Interviewer: One leucine of the target lies where both helices of the binder can reach it. That target is 50S ribosomal protein L7/L12 from Candidatus Nasuia deltocephalinicola: MKLDNILKIIENMTLLDLNNLVKIMENKYKFDNNFSLKKDNNREEKDDLEKSKFYSINLLDFGKNKISVIKIVKDLNNIGLKDAKNLVESCPVILKKAIDYKLANTLKENLESVGAKIELLRDE

The 64-residue minibinder starts as: SPMKRLLRTIIAILNKIIEVLNRYLAQYKRSGYPESSFLTKLARDTLRRAKALKAKVEEALANA

Predicted complex (target, then binder):
């Protein structure tokens, strides 16, 4: 059944992918069912243009706290410890793609707080 | 009714999303992440939003 395939895909999605999916579903429901309640879009329109683009998290250097970076990457990507270690040790490396600006910046700050050097790359 | 089938499908999708998010929250707790951590806060916010959306879709199904 097609629904069963969709549910299997969702079962394997990372946290960031699930967050993006929920945002898409909220926007579609709001558009289709009068969930529109916001009138402050004017103040955010300039930021919305920047935030409507997706970003990649590029790990330039894991810094002094390699183990802390590996733990975050492991849980962020829902992968095994060995794979997370290999990924982090492969820097410079893209840790995640297709992240909205606000989440990308928050994740960058989180990784920088444990010593990593992070670059946000705009997806085009 | 095609509308009811669509709404039931959306609810099934949201139920799976909620299930997976609860699994991640349990994983983060076992891993020692505090409630203030980025991953835990994001998971809880996403869960709250998914549950809110599910409640609205359930109301729509009841009225369909």
């Amino acid at each position: 059944m097609k629904l069963d395939n969709i549910l299997k895909i969702i079962e394997n999605m990372t946290l960031l992918d699930l967050n993006n999916l929920v945002k898409i579903m909220e926007n579609k429901y709001k558009f289709d069912n009068n969930f529109s309640l916001k009138k402050d879009n004017n103040r955010e329109e300039k930021d919305d243009l920047e935030k409507s683009k997706f970003y990649s998290i590029n790990l330039l250097d894991f810094g002094k706290n390699k183990i802390s970076v590996i733990k975050i990457v492991k849980d962020l990507n829902n992968i095994g410890l060995k794979d997370a270690k290999n990924l982090v040790e492969s820097c410079p490396v893209i840790l995640k793609k297709a992240i909205d600006y606000k989440l990308a910046n928050t994740l960058k700050e989180n990784l920088e707080s444990v010593g990593a050097k992070i670059e946000l790359l705009r997806d085009e | 009714s095609p509308m009811k089938r669509l709404l039931r499908t959306i609810i099934a999708i949201l139920n799976k999303i909620i299930e997976v998010l609860n699994r991640y929250l349990a994983q983060y707790k076992r891993s020692g992440y505090p409630e203030s951590s980025f991953l835990t806060k994001l998971a809880r916010d996403t869960l709250r939003r998914a549950k809110a959306l599910k409640a609205k879709v359930e109301e729509a199904l009841a009225n369909a």

How should we read the comparisons?

Designer: Structures and binding outcomes alike are computed, with no experiment behind them. Each mutant is compared with the template, the best design so far. The leucine you describe is the target's Leu15.

Interviewer: Binder Val57, in helix 2, rests against target Tyr29. Does the binder attach better after V57A?

Designer: No, it is predicted to attach about as before, so the template stays. The alanine meets target Phe31 instead, as do binder Leu53 and Lys56, which may compensate for the smaller side chain.

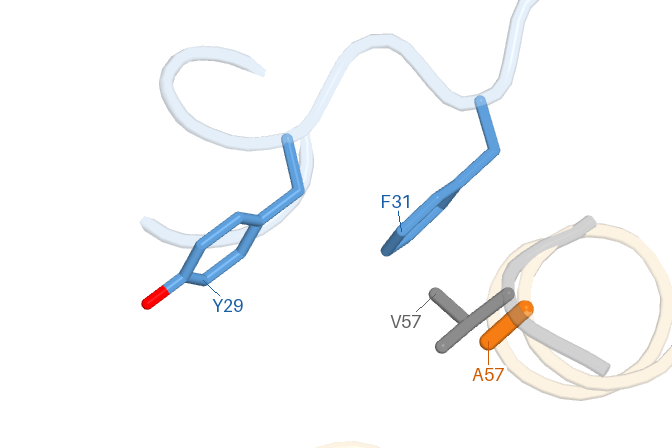
V57A beside target Tyr29 and Phe31, with the old side chain gray, the new one orange and target residues blue. These views use one predicted model apiece and draw its polar contacts as dashes; some don't hold up in repeat predictions, and the text doesn't count them.

Interviewer: In binder helix 1, Tyr24 hydrogen-bonds to the target's Met13 backbone and Asn78, and touches Thr14, Leu15 and Leu18. In helix 2, Leu42 contacts target Leu15, Asn19 and Leu103. Would Y24Q with L42K strengthen binding?

Designer: No, predicted binding would weaken instead. Glutamine keeps only the backbone bond, and lysine loses Asn19. Lost ring packing or a charge among leucines could be responsible.

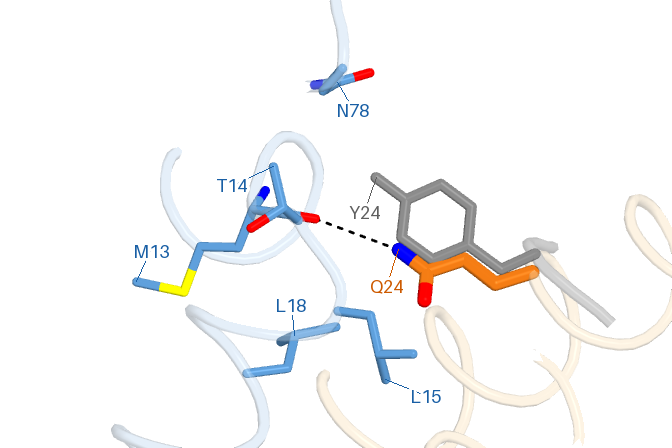
Y24Q with target Met13, Thr14, Leu15, Leu18 and Asn78.

Interviewer: Ile13, in binder helix 1, lies against target Ile6, Ile10 and Met25. Is I13Y expected to increase affinity?

Designer: No change is expected, and it isn't kept. Tyrosine trades Met25 for the target's Leu3 and Leu7, apparently exchanging one hydrophobic surface for another.

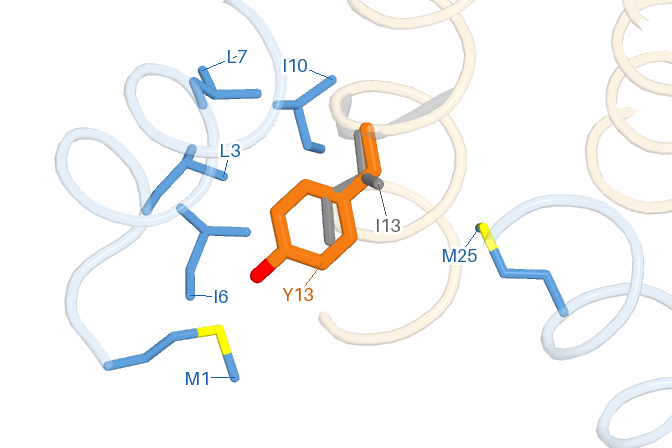
I13Y among target Leu3, Ile6, Leu7, Ile10 and Met25.

Interviewer: Binder Lys56, in helix 2, leans on target Tyr29. Should K56L go into affinity maturation?

Designer: It's optional; predicted binding seems unaffected, and the template keeps lysine. Leucine still touches Tyr29, and its backbone adds a hydrogen bond to it. Either side chain can probably offer the ring enough hydrocarbon.

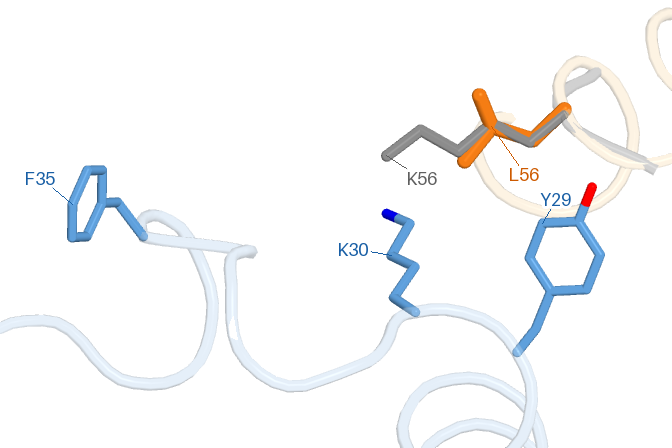
K56L near target Tyr29, Lys30 and Phe35.

Interviewer: The binder's Leu21, in helix 1, touches target Leu18. Does L21Y tighten or loosen binding?

Designer: It loosens it greatly, by the look of the prediction. No reliable bound arrangement emerges, so there are no new contacts to interpret. Perhaps the rigid ring is too bulky here.

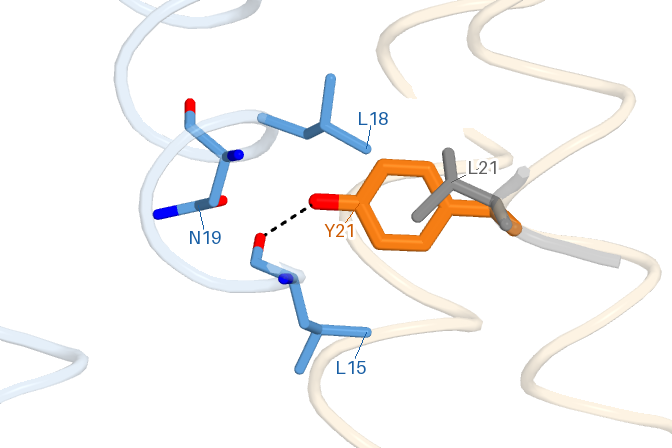
L21Y with target Leu15, Leu18 and Asn19.

Interviewer: Binder Tyr28, in helix 1, contacts target Leu15 and Asp75, while Ala43 meets that leucine from helix 2. Is binding lower or higher after Y28V with A43R?

Designer: Lower, as modelled. Valine makes no lasting contact, arginine still touches Leu15, and hydrogen bonds from binder Gln27 and Ser31 disappear. Removing the ring or crowding the alanine's space could each unsettle this region.

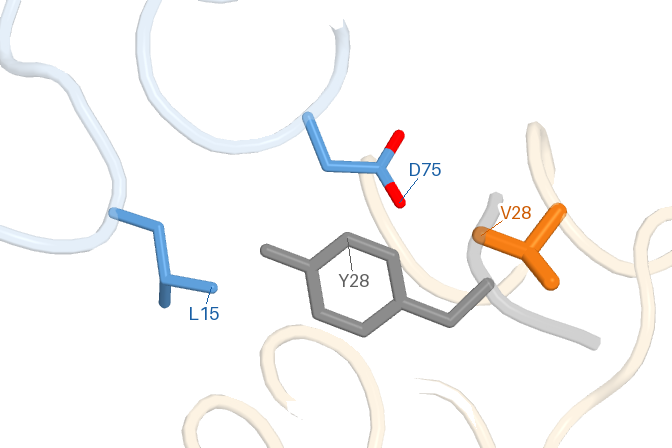
Y28V beside target Leu15 and Asp75.

Interviewer: Y24V with Y28D replaces both binder tyrosines around target Leu15, which also reach Asn78 and Asp75 respectively. Does this mutant attach better?

Designer: No, it is predicted to attach far less well. Neither new residue holds a steady contact, and binder Arg23, Gln27 and Ser31 lose their hydrogen bonds. The short side chains probably cannot span the gap, and target Asp75 may repel the aspartate.

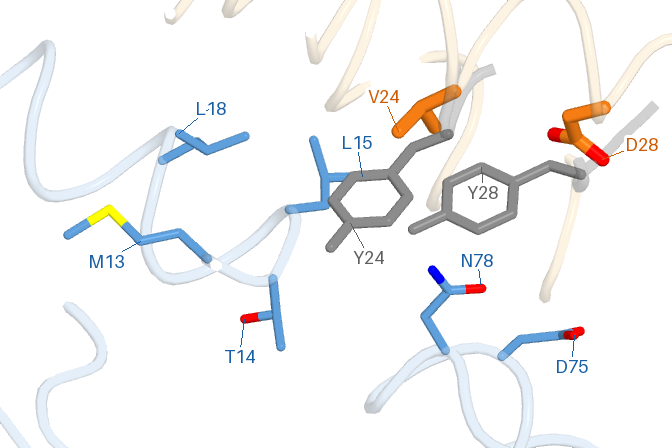
Y24V and Y28D with target Met13, Leu15, Leu18, Asp75 and Asn78.

Interviewer: Binder Phe38, in helix 2, sits against target Thr106, Leu107 and Asn110. Would binding get stronger with F38L plus Y28H, which changes the ring on target Leu15 and Asp75?

Designer: No, it would be expected to weaken. Leucine loses Thr106, and histidine finds no stable partner. Every mutant lacking Tyr28 so far has suffered, which suggests it matters, though each carries a second replacement.

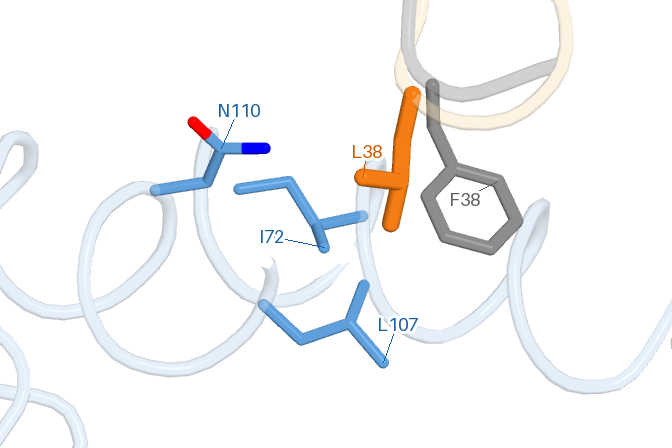
F38L near target Ile72, Leu107 and Asn110, with the old binder laid onto the new pose.

Interviewer: Binder Arg23, in helix 1, hydrogen-bonds to the target's Glu11 backbone. Thr46, in helix 2, bonds to target Asn19 and touches Val22. Is R23Y with T46Y expected to increase affinity?

Designer: No, a large decrease is expected. The binder cannot be placed with confidence, so contacts offer no explanation. One possibility is that tyrosine overfills the threonine's space.

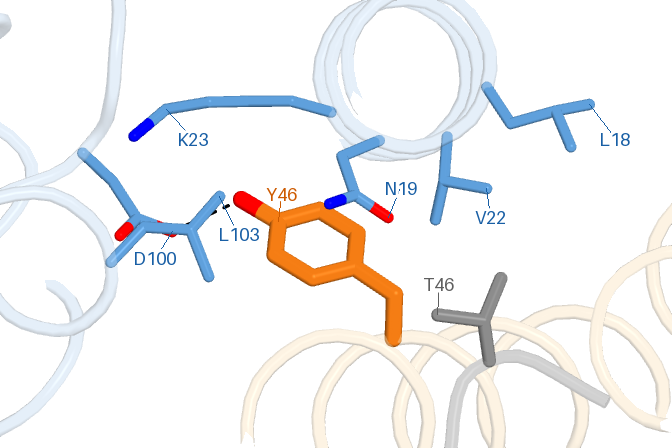
T46Y among target Leu18, Asn19, Val22, Lys23, Asp100 and Leu103.

Interviewer: Binder Leu21 touches target Leu18, and binder Leu42 touches target Leu15, Asn19 and Leu103. Should L21M with L42I go forward?

Designer: It's optional, since computed binding seems unaffected, and the template stands. Methionine adds Leu15 and isoleucine keeps the same partners, while nearby contacts come and go. Both replacements preserve hydrophobic character and approximate size, which probably explains the tolerance.

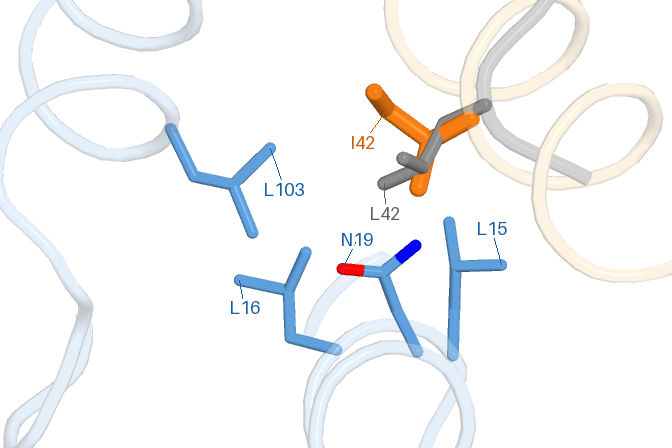
L42I with target Leu15, Leu16, Asn19 and Leu103.

Interviewer: Binder Tyr24 bonds to target Met13 and Asn78, and Gln27, a turn along helix 1, bonds to target Asp75. With Y24L and Q27K, is binding tightened or loosened?

Designer: Seemingly neither, in the prediction, so they aren't adopted. Leucine touches only target Leu15. Lysine forms a salt bridge with Asp75 but approaches the target's positive Lys74. The tyrosine is thus replaceable in this pairing, perhaps because the bridge compensates.

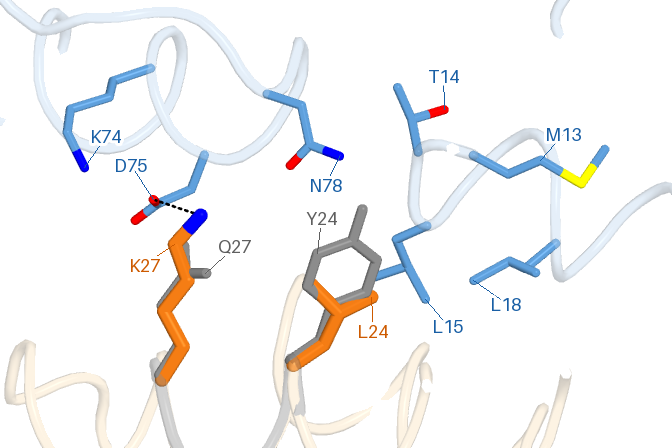
Y24L and Q27K with target Met13, Leu15, Lys74, Asp75 and Asn78.

Interviewer: In binder helix 2, Arg49 forms a salt bridge with target Glu26, and Leu53 contacts target Met25, Glu26 and Tyr29. Is binding lower or higher after R49K with L53F?

Designer: Neither; it is modelled as essentially the same, leaving the template unchanged. Lysine only grazes the target, while phenylalanine retains Met25 and Tyr29. The salt bridge appears dispensable.

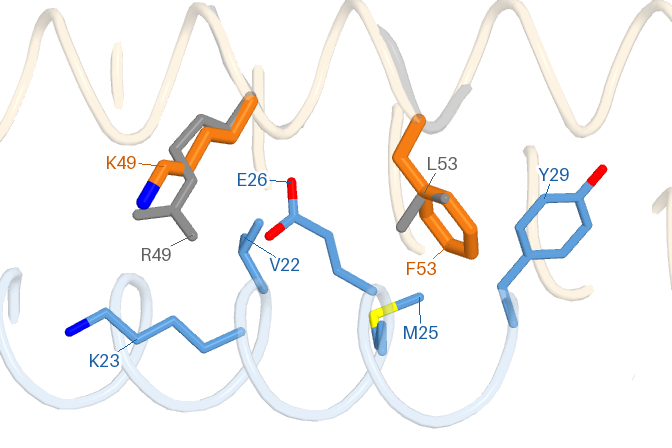
L53F and R49K beside target Val22, Lys23, Met25, Glu26 and Tyr29.

Interviewer: Binder Leu39, in helix 2, touches target Asp75 and Leu76. Does the binder attach better with L39W plus R49D, which reverses the charge facing target Glu26?

Designer: No, predicted attachment is about as before, and neither is kept. Tryptophan adds target Leu107, but aspartate sits near the negative Glu26, and some hydrogen bonds to target Lys71 and Asp75 vanish. Gains and losses may cancel.

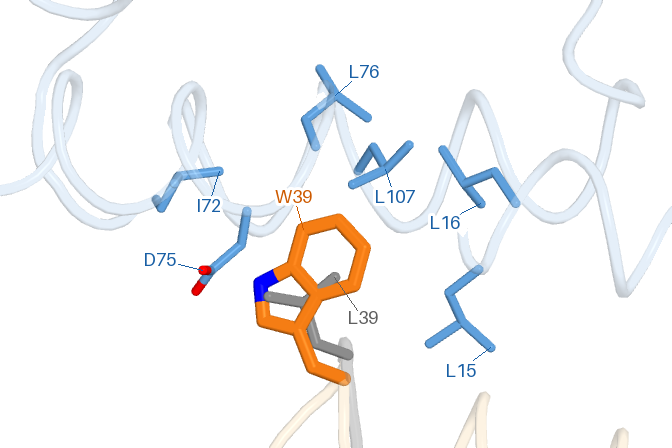
L39W among target Leu15, Ile72, Asp75, Leu76 and Leu107.

Interviewer: In binder helix 1, Val20 touches target Glu11 and Leu18, and the Ser31 backbone bonds to target Lys71. Would V20T with S31D strengthen binding?

Designer: Yes, it is predicted to get stronger, and this mutant becomes the template. Those contacts persist, and aspartate adds a salt bridge to target Lys74, despite lying near the like-charged Asp75. The bridge is a plausible cause, but the replacements' effects can't be separated.

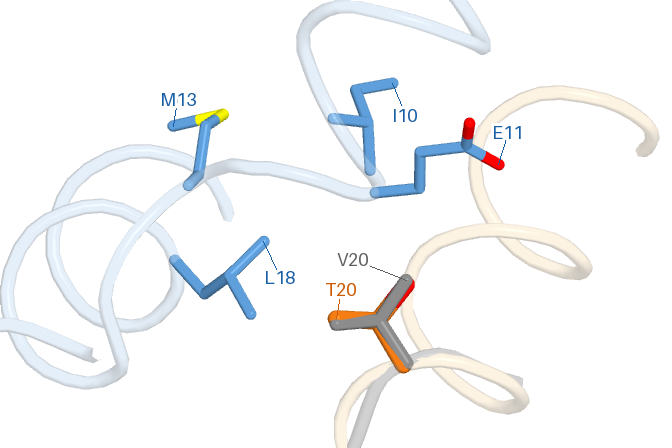
V20T with target Ile10, Glu11, Met13 and Leu18.

Interviewer: In this template, binder Leu39 touches only target Leu76. Is L39F expected to increase affinity?

Designer: Yes, an increase is expected, and the template takes it on. Phenylalanine reaches target Leu15, Ile72 and Asp75 as well as Leu76. This replacement comes alone, so it earns the credit. Its ring probably fills a largely hydrophobic hollow that leucine leaves partly empty.

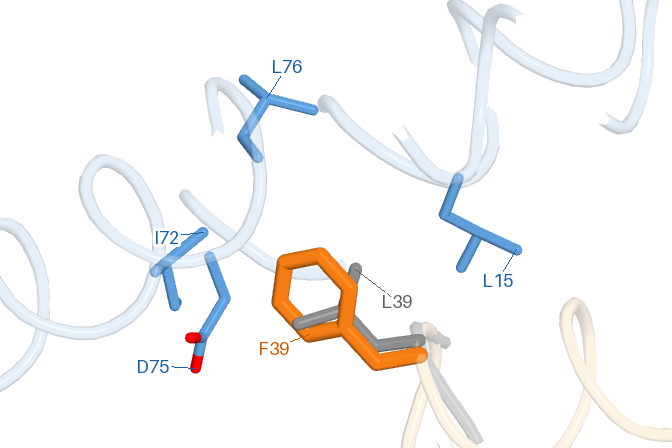
L39F among target Leu15, Ile72, Asp75 and Leu76.

Interviewer: The binder's Ile10 just brushes target Met25, and its Phe39 occupies that hollow. Should I10K with F39H go into affinity maturation?

Designer: No, the pair seems to undermine predicted binding severely. Lysine only skims target Met25 and Asp32, while histidine loses Leu76. A smaller, more polar ring probably suits the hollow poorly, although the lysine may contribute.

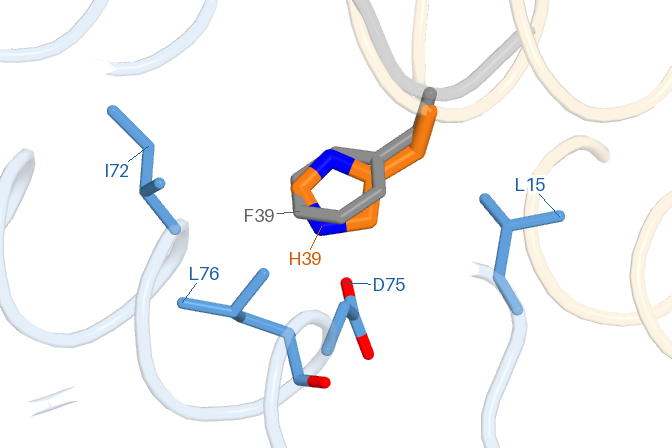
F39H with target Leu15, Ile72, Asp75 and Leu76.

Interviewer: Binder Leu21 rests on target Leu18, and binder Thr46 on target Asn19 and Val22. Does L21M with T46Y tighten or loosen binding?

Designer: It loosens it sharply, going by the prediction. Methionine adds Asn19, while tyrosine keeps both partners but loses the hydrogen bond to Asn19. Some bonds to target Lys71 and Asp75 go too. Suspicion falls on T46Y, since L21M is tolerated in an earlier pairing and both mutants with Tyr46 fare badly.

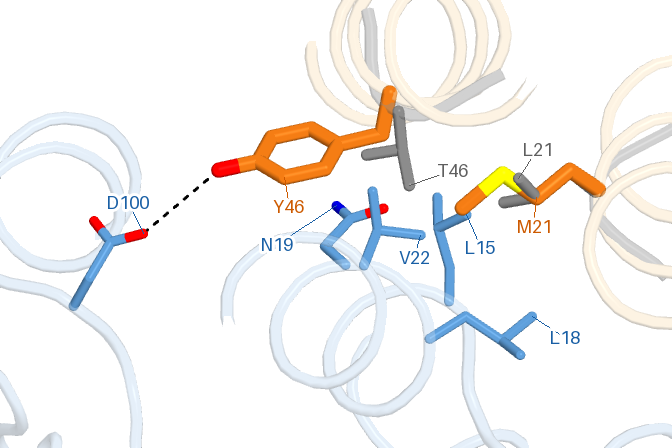
T46Y and L21M near target Leu15, Leu18, Asn19, Val22 and Asp100.

Interviewer: Binder Leu42 still contacts target Leu15, Asn19 and Leu103, and binder Arg49 pairs with target Glu26. Is binding lower or higher after L42V with R49M?

Designer: Higher, as computed, so both enter the template. Valine keeps the same partners, and methionine lies against target Lys23, giving up the salt bridge. Binder Ala50 now meets target Val22, and binder Ile17 regains target Ile10. Smaller side chains may let the helices settle better, but neither replacement can claim the gain alone.

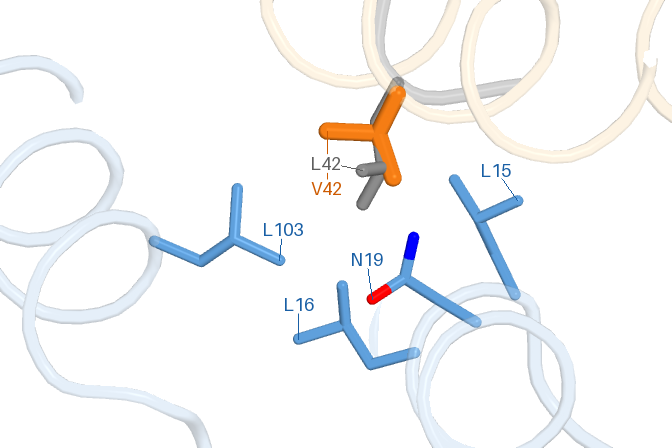
L42V beside target Leu15, Leu16, Asn19 and Leu103.

Interviewer: Binder Phe39 spans target Leu15, Ile72, Asp75 and Leu76, and binder Met49 touches target Lys23. Does the binder attach better after F39V with M49Q?

Designer: No, it is predicted to attach much less well. Valine retains only Leu15, and glutamine scarcely reaches the target. An underfilled hollow is the likeliest reason, though losing methionine may also cost something.

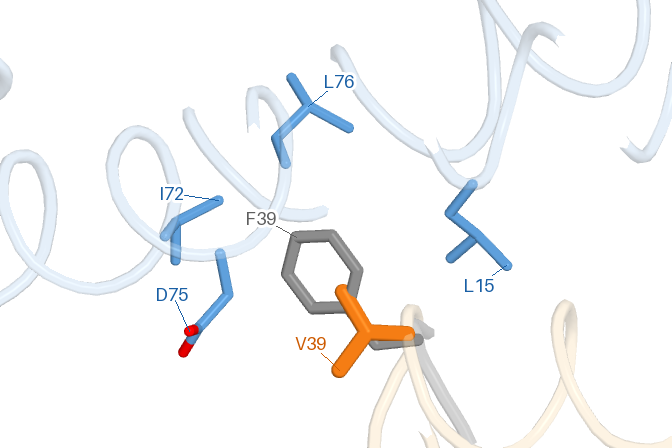
F39V among target Leu15, Ile72, Asp75 and Leu76.

Interviewer: Which design comes out best overall?

Designer: The one carrying V20T, S31D, L39F, L42V and R49M. It is predicted to bind far better than the starting design, with a confidently modelled interface. Its sequence is: SPMKRLLRTIIAILNKIIETLNRYLAQYKRDGYPESSFFTKVARDTLRMAKALKAKVEEALANA

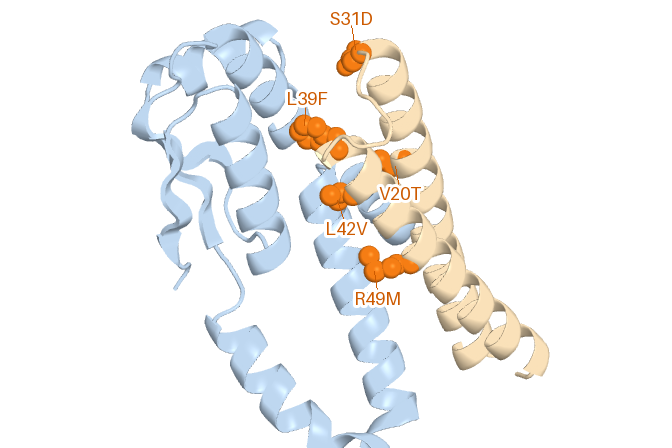
The whole final complex, with the target pale blue, the binder pale orange and side chains that differ from the start as orange spheres.

Interviewer: So what does this target want from a binder?

Designer: The predictions favor hydrophobic cover around its Leu15 and Leu18, supplied by both helices. The clearest preference is phenylalanine at binder position 39, reaching from target Leu15 to Ile72 and Leu76. Around it, they favor Tyr28, tyrosine or possibly leucine at 24, leucine or methionine at 21, a modest aliphatic side chain at 42, and the small Ala43 and Thr46, the latter hydrogen-bonding to target Asn19.

Further along, binder Ile13, Leu14 and Ile17 cover the surface around target Ile10 and Met25, while binder Leu53 and Lys56 meet target Tyr29. Positions 13, 53, 56 and 57 tolerate the replacements tried without predicted gain. Asp31, facing target Lys74, is favored together with Thr20, and Met49 together with Val42, so a salt bridge to target Glu26 seems unnecessary.

The predictions argue directly against tyrosine at binder position 21. With less certainty, because the evidence comes from paired replacements, they also discourage tyrosine at 46, histidine or valine at 39, giving up Tyr28, and long positive side chains at 42 or 43.